# Fitting a nanobody to an archaeal SRP19

This site on the signal recognition particle 19 kDa protein of a Thermoplasmatales archaeon posed a mixed chemical problem. Bulky tryptophan rings, which favor nonpolar company, lay near lysines, arginines and glutamines that need water or polar partners. A nanobody had to accommodate both.

Target sequence: MREEQRYVLWPVYFDRRATRKQGRRVAREQAVPNPRTDEVLRAARKAGLEAEKQEKAAYPGRWWQREGRILVETEQSKTDIIHAVAQHLAKSRES

Starting nanobody: QVQLVESGGGLVQAGGSLRLSCAASGYIDDFLSVGWFRQAPGKEREGVAAMRSFSDGTLYADSVKGRFTISRDKGKNTVYLQMDSLKPEDTATYYCAAYYIDPGDGEKIHWGQGTQVTVSS

Here is the predicted structure of the unmutated complex.
């Protein structure tokens, strides 16, 4: 039985405007332009993940990074949840 | 290995202007954001101005809005801070900074060595 893990998902993982070096973690075809943190949260929940939004990072150097991030608790691998979230995020943009 | 090198600091009278430059040895477009921080003696380092690498978004500290302008030259891999209407309170060491999320899921800030700006009254 796999142990539950806590992962951080950044909206940039799913951003079609970003390069992989800038932080995109899925193929451009699986990404969306300008994903908002709230959209990523909803996509994670639609993928069946236990997820919550963390809006403002406590690190002082993050003064310019204000959009927050998503915390996910899961038994799945990080790679698997990134692709599952991307799939649901893309679906939400089709309608 | 990315290095950030600031230049353009110096001594200037109140009301004057300076333009800081930050040259990167790597590809500055590989970062999520680039910007400027400053630190006066005895104070904590504070954010001054920043811009995102793949949007037109800019961010300024309230204390510098309307006086400072961040920009970049896409062809020269360089970030600038135009500082107008300088005040003695702007005296500090100014640092270029680049922000990214590395593949190991960590947040990273790469700092330059700093350039001194001194504004005399």
């Amino acid at each position: 039985m796999r142990e539950e893990q806590r992962y951080v998902l950044w909206p940039v993982y799913f951003d079609r405007r970003a390069t992989r070096k800038q932080g995109r973690r899925v193929a451009r075809e699986q990404a969306v332009p300008n994903p908002r943190t709230d959209e990523v949260l909803r996509a994670a929940r639609k993928a069946g993940l236990e997820a919550e939004k963390q809006e403002k990072a406590a690190y002082p150097g993050r003064w310019w990074q204000r959009e927050g991030r998503i915390l996910v608790e899961t038994e799945q691998s990080k790679t698997d949840i990134i692709h599952a979230v991307a799939q649901h995020l893309a679906k939400s943009r089709e309608s | 290995q990315v290095q950030l090198v600031e230049s353009g600091g110096g001594l200037v009278q109140a009301g004057g202007s300076l333009r800081l430059s930050c040259a990167a040895s790597g590809y500055i477009d590989d970062f999520l954001s680039v910007g400027w921080f400053r630190q006066a003696p005895g104070k904590e380092r504070e954010g001054v101005a920043a811009m995102r690498s793949f949007s037109d978004g800019t961010l300024y500290a309230d204390s510098v809005k309307g006086r400072f302008t961040i920009s970049r030259d896409k062809g020269k891999n360089t970030v600038y801070l135009q500082m107008d209407s300088l005040k003695p309170e702007d005296t500090a060491t100014y640092y270029c900074a680049a922000y990214y999320i590395d593949p190991g899921d960590g947040e990273k800030i790469h700092w330059g060595q700093g350039t001194q700006v001194t504004v005399s009254s």

All structures, and all gains, losses and neutral effects, were computed rather than measured. Numbering is sequential along each chain, with no antibody scheme applied. Each trial changed the template, meaning the best nanobody up to that point.

## Trial 1

According to the model, L32G, S53A and A98L together decreased binding. The original residues, one in each CDR, only grazed target V12, Q22 or W64. The variant could not be placed reliably, so contacts offered no explanation, and the template stayed.

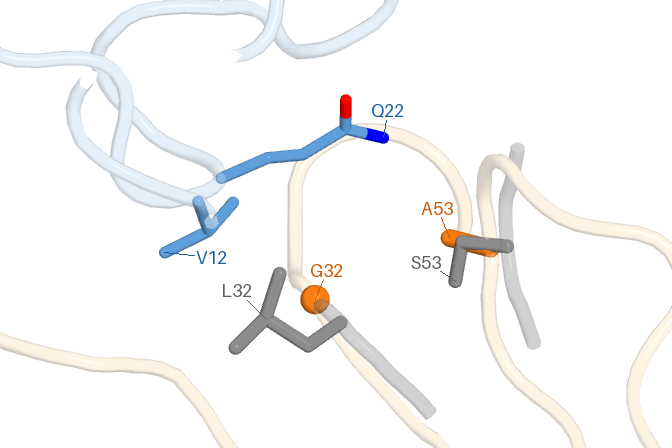
L32G and S53A near target V12 and Q22, with old side chains gray, new ones orange and target residues blue. Each close-up shows one of several predicted models, with close polar atoms joined by dashes; some don't hold up in repeat predictions, and the text doesn't count them.

## Trial 2

G35P and A50V left the binder about as sticky in the prediction, and were not kept. Proline in CDR1 reached target W64, while valine in CDR2 retained W64 but lost alanine's contact with W63. A backbone hydrogen bond from binder D102 to target R25 also disappeared, so gains and losses may have cancelled.

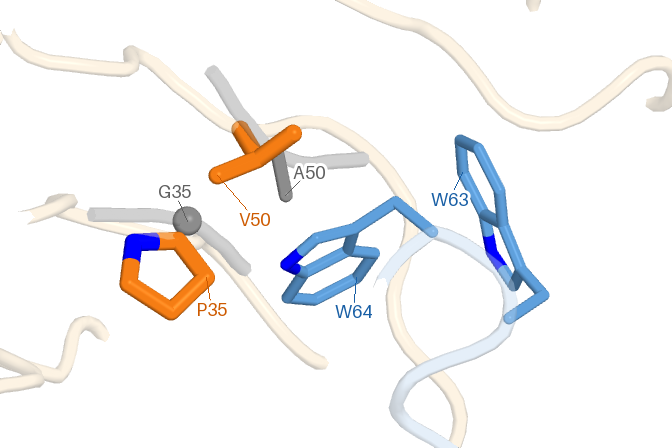
A50V and G35P with target W63 and W64.

## Trial 3

The Y99A variant was expected to bind on par with the template, which was retained. This CDR3 tyrosine had rested against target W64 and Q65. Alanine still touched W64, as binder I109 now did too, suggesting that the ring was dispensable.

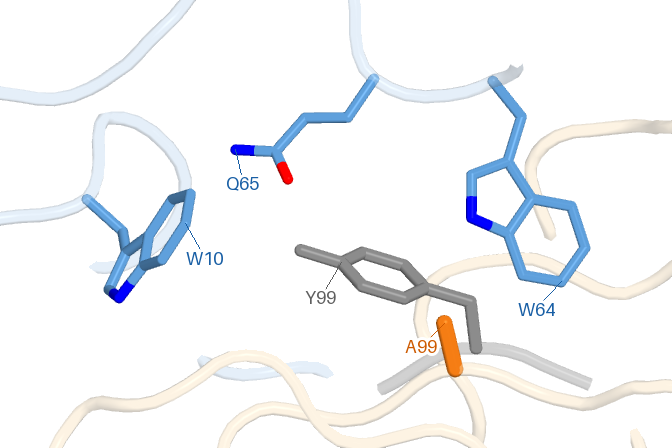
Y99A with target W10, W64 and Q65.

## Trial 4

G35F with I109H decreased modelled binding and was dropped. Glycine had skirted target W64, and the CDR3 isoleucine had leaned on target Y59. Crowding or lost hydrophobic contact could have been responsible, but there was no dependable pose to check.

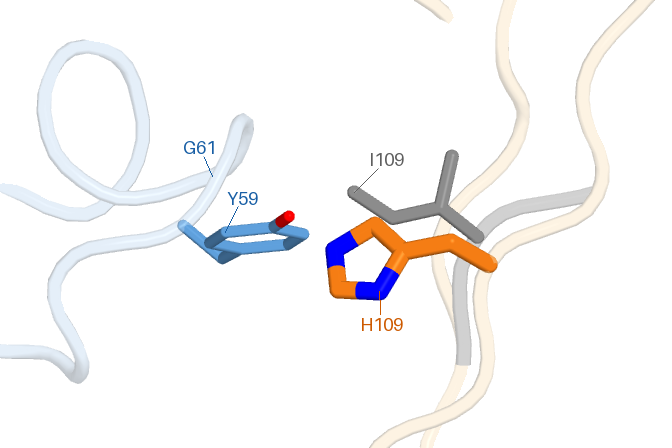
I109H with target Y59 and G61.

## Trial 5

F54E and Y99S made the binder less sticky in the prediction, gave no trustworthy pose and were discarded. F54 in CDR2 had nestled among target V12, R17, A18 and Q22. Since losing the ring at binder position 99 had been tolerated, replacing F54 with a charge was the likelier culprit, though this was not isolated.

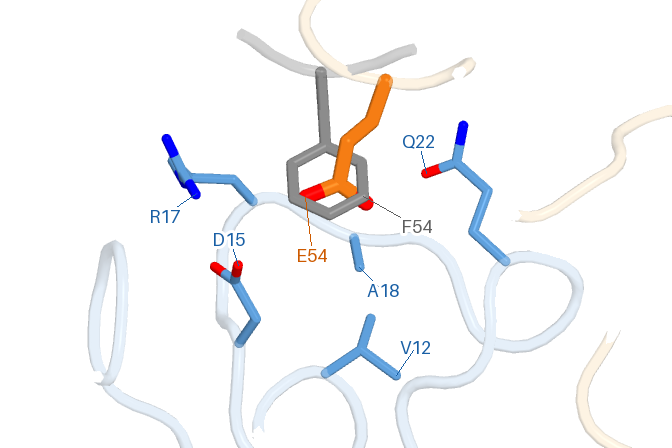
F54E with target V12, D15, R17, A18 and Q22.

## Trial 6

The F54Y, P103D variant was expected to bind more strongly and became the template. Tyrosine kept phenylalanine's neighbors, while CDR3 position 103 remained at the fringe of target R25. A hydroxyl might suit the partly polar pocket, and an aspartate the basic surroundings, but no new contact explained the gain.

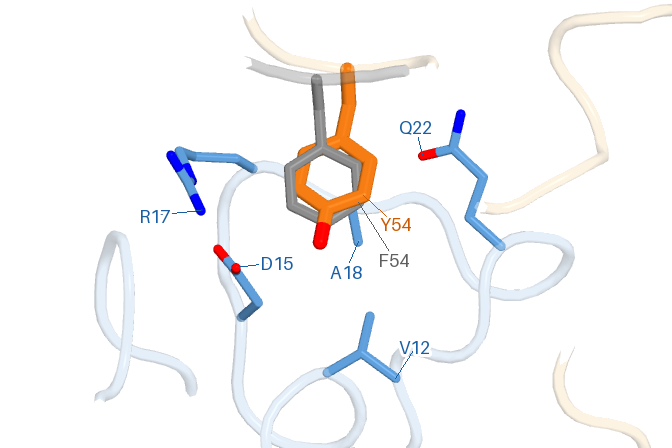
F54Y with target V12, D15, R17, A18 and Q22.

## Trial 7

In the model, A97L with E107V decreased binding, so neither was kept. Both lay in CDR3. Leucine met target W64 just as alanine had, but valine lost glutamate's contact with target W10, perhaps because it was too short.

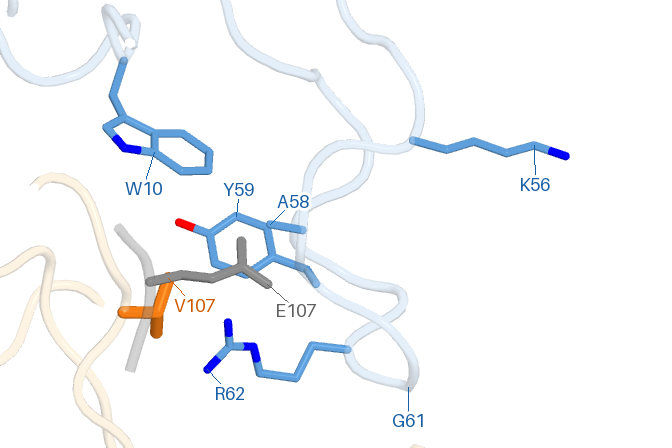
E107V with target W10, Y59, G61 and their neighbors.

## Trial 8

S33G alone made the binder stickier in the prediction and was carried forward. This CDR1 position largely withdrew from target W64, yet the backbone of binder V34 gained a hydrogen bond to that tryptophan. Binder R52 also settled against it, despite approaching the like-charged target R66. Removing the side chain probably let the neighbors fit better.

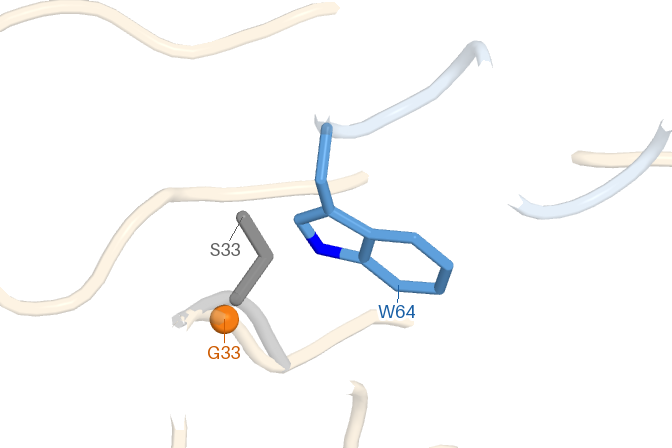
S33G beside target W64.

## Trial 9

The R52W, E107F variant was expected to bind more weakly and was set aside. Phenylalanine extended from target W10 to P60, G61 and W64. Tryptophan in CDR2 removed the proximity of like charges but forfeited arginine's hydrogen bond to the target W64 backbone, and binder V34 lost its bond too. The extra nonpolar contact apparently did not compensate.

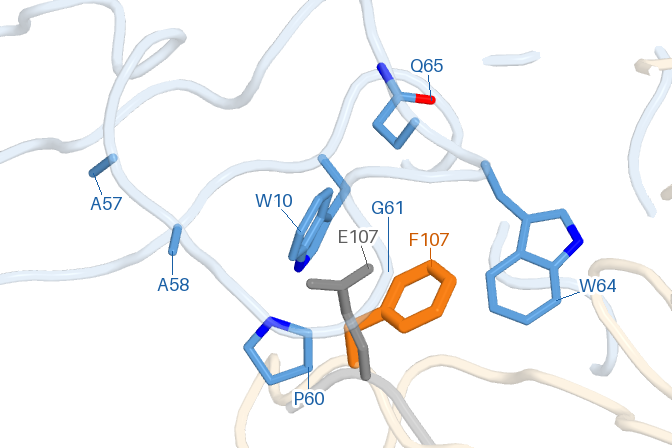
E107F with target W10, P60, G61 and W64.

## Trial 10

Y54R with D103Y sharply decreased predicted binding, leaving the template in place. No credible pose emerged. Arginine would have put a positive charge near target R17 where a ring had fitted, while the other change removed an acid near target R25. Either could have hurt.

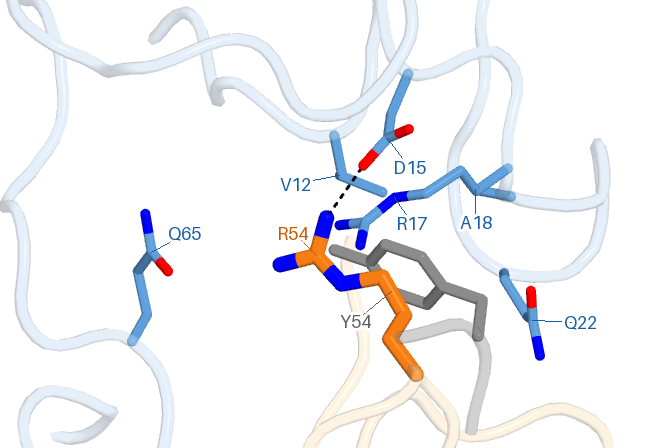
Y54R with target V12, D15, R17, A18, Q22 and Q65.

## Trial 11

F31H and Y99I made the binder far less sticky in the model and were rejected. CDR1 position 31 stayed marginal to target Q22. Isoleucine kept target W64 but lost G61 and Q65, and binder V34, F37 and A97 all lost their hold on W64. Since alanine had been tolerated at 99, branching may have disturbed the fit, although histidine could also have contributed.

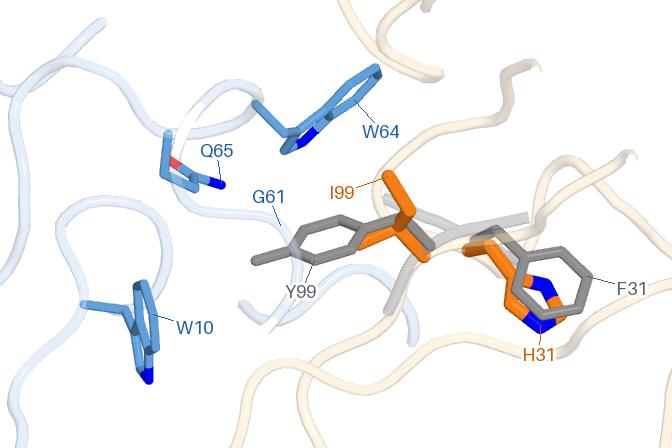
Y99I and F31H with target W10, G61, W64 and Q65.

## Trial 12

The variant combining L32Y, S55T, Y99A and E107L was expected to bind more strongly and became the template. Y32 kept target V12, reached W64 and hydrogen-bonded to Q65. L107 covered target W10 and G61, a plausible setting for a nonpolar chain. A99 retained only W64, and T55 in CDR2 remained peripheral to target R17. The gain belonged to the set as a whole.

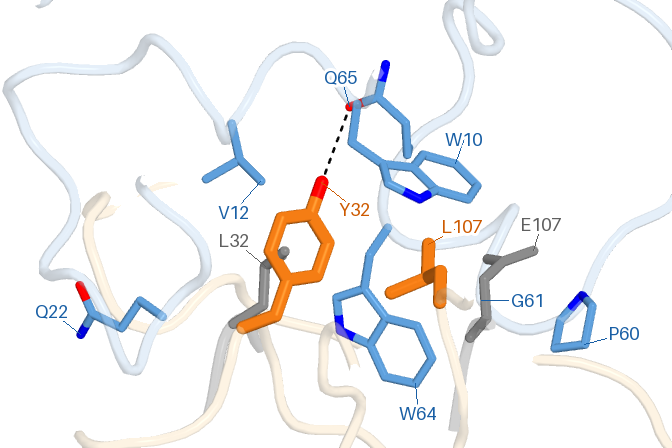
E107L and L32Y with target W10, V12, G61, W64 and Q65.

## Trial 13

According to the model, T55S with G104N increased binding, and both were kept. The restored serine still only brushed target R17. Asparagine gave up glycine's backbone hydrogen bonds to target Y13 and K78, but binder I101 and D105 gained contact with Y13, the latter including a hydrogen bond. CDR3 may have settled more favorably.

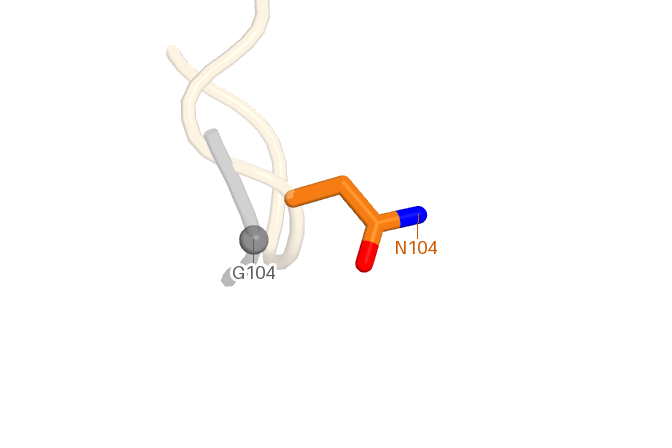
G104N, with no target residue close enough to be drawn.

## Trial 14

G35D and S53Y made the binder much less sticky in the prediction and were dropped. Aspartate touched target Y59 and W64 and hydrogen-bonded to W63, but binder V34 and F37 lost their interactions with W64. Binder positions 53 and 54 both loosened from target Q22. Burying a carboxylate among aromatic rings may have cost more than its new bond returned.

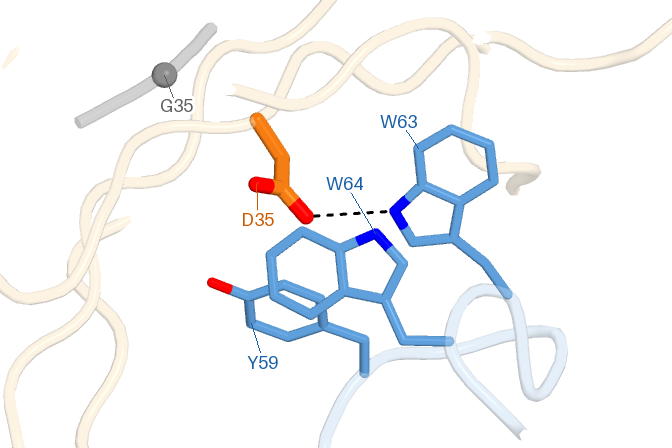
G35D with target Y59, W63 and W64.

## Trial 15

The S53T, G57D, G106E variant was expected to bind more strongly and took over as template. Threonine hydrogen-bonded to target Q22, which serine had merely touched. Binder L107 reached target W64, while binder Y32 and V34 let go of it, so the V34 bond was evidently not essential. The new acids in CDR2 and CDR3 made no lasting contacts, though they may have complemented the basic surface from a distance.

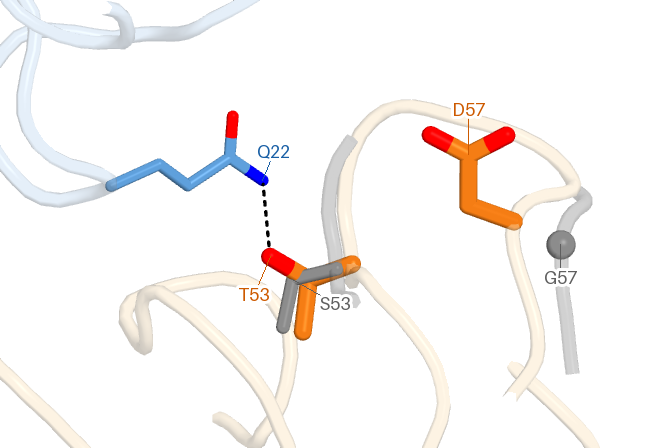
S53T and G57D, shown with target Q22.

## Trial 16

G35Q with Y54L greatly decreased modelled binding and was not adopted. Glutamine reached target W64, but leucine held only R17 and A18, losing V12 and Q22. The pose shifted, breaking the hydrogen bonds from binder Y32 to target Q65 and from binder R52 to the W64 backbone. New salt bridges did not appear to make up for this.

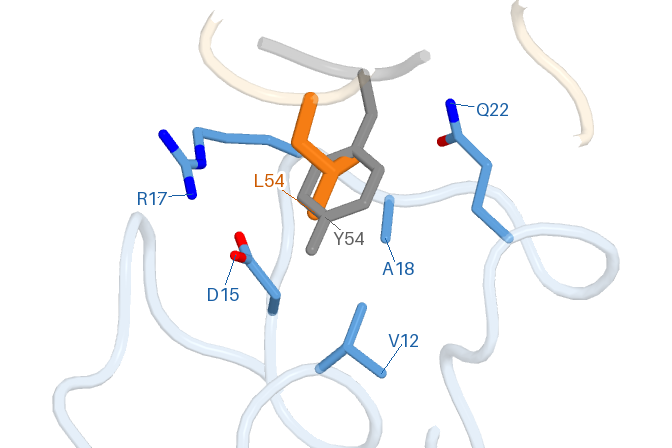
Y54L with target V12, D15, R17, A18 and Q22.

## Trial 17

The reversions Y54F and L107E made the binder far less sticky in the prediction, so the template stood. Phenylalanine kept tyrosine's contacts, but glutamate lost target W64, and binder R52 lost its hydrogen bonds to W64 and Q65. This pointed toward the returning charge at 107, without excluding a role for the missing hydroxyl.

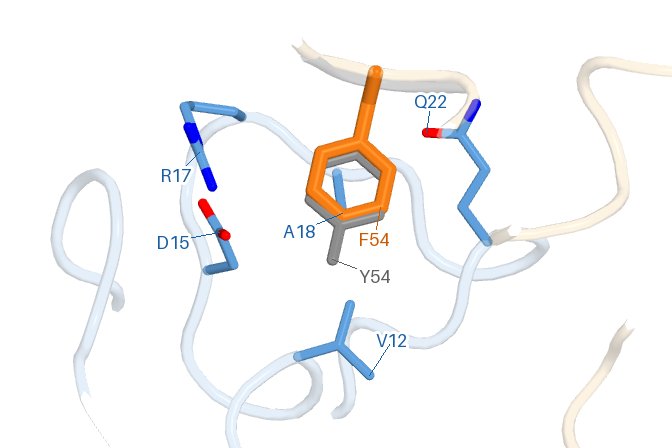
Y54F with target V12, D15, R17, A18 and Q22.

## Trial 18

The D30K, T53W, D105G, L107A variant was expected to bind much more weakly and was discarded. Lysine in CDR1 broke the salt bridge to target K21, though binder D29 formed one instead. Tryptophan lost the hydrogen bond to target Q22. Glycine kept a backbone bond to target W10 but surrendered V8, Y13 and the K78 salt bridge, while alanine retained only W10. Blame could not be apportioned among these losses.

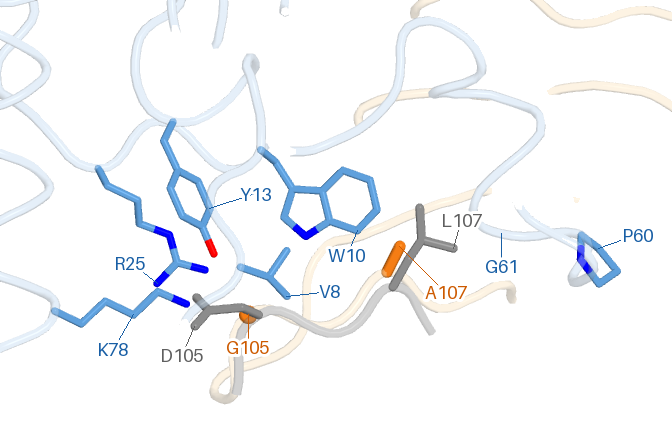
D105G and L107A with target V8, W10, Y13, G61 and K78.

## The best design

The design from trial 15 was best overall, with a confidently modelled interface and far stronger predicted binding than the start. It carried L32Y, S33G, S53T, F54Y, G57D, Y99A, P103D, G104N, G106E and E107L.

Final nanobody: QVQLVESGGGLVQAGGSLRLSCAASGYIDDFYGVGWFRQAPGKEREGVAAMRTYSDDTLYADSVKGRFTISRDKGKNTVYLQMDSLKPEDTATYYCAAAYIDDNDELKIHWGQGTQVTVSS

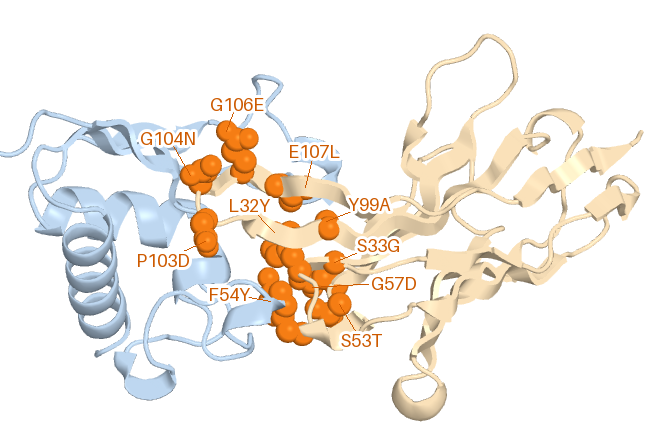
The final complex, with the target pale blue, the binder pale orange and side chains differing from the start as orange spheres.

## What this target wants

The predictions favored a close fit around target W64, supplied by binder F37, A50, A97, A99, L107 and I109, with R52 bonding to its backbone. Glycine at binder position 33 was the only improvement isolated by a single change, so the other preferences are less certain.

The favored binder placed tyrosine at 54 among target V12, R17, A18 and Q22, and leucine at 107 across W10 and G61, with I101 against W10 and Y13. Its Y32 and T53 hydrogen-bonded to target Q65 and Q22. Acids faced the lysines, binder D30 pairing with target K21 and binder D105 with K78.

The predictions argued against non-aromatic residues at binder position 54, large or charged ones at 35, bulky rings at 53, and short or acidic side chains at 107. Touching more of the target was no advantage in the model when it came with the loss of established interactions around W64.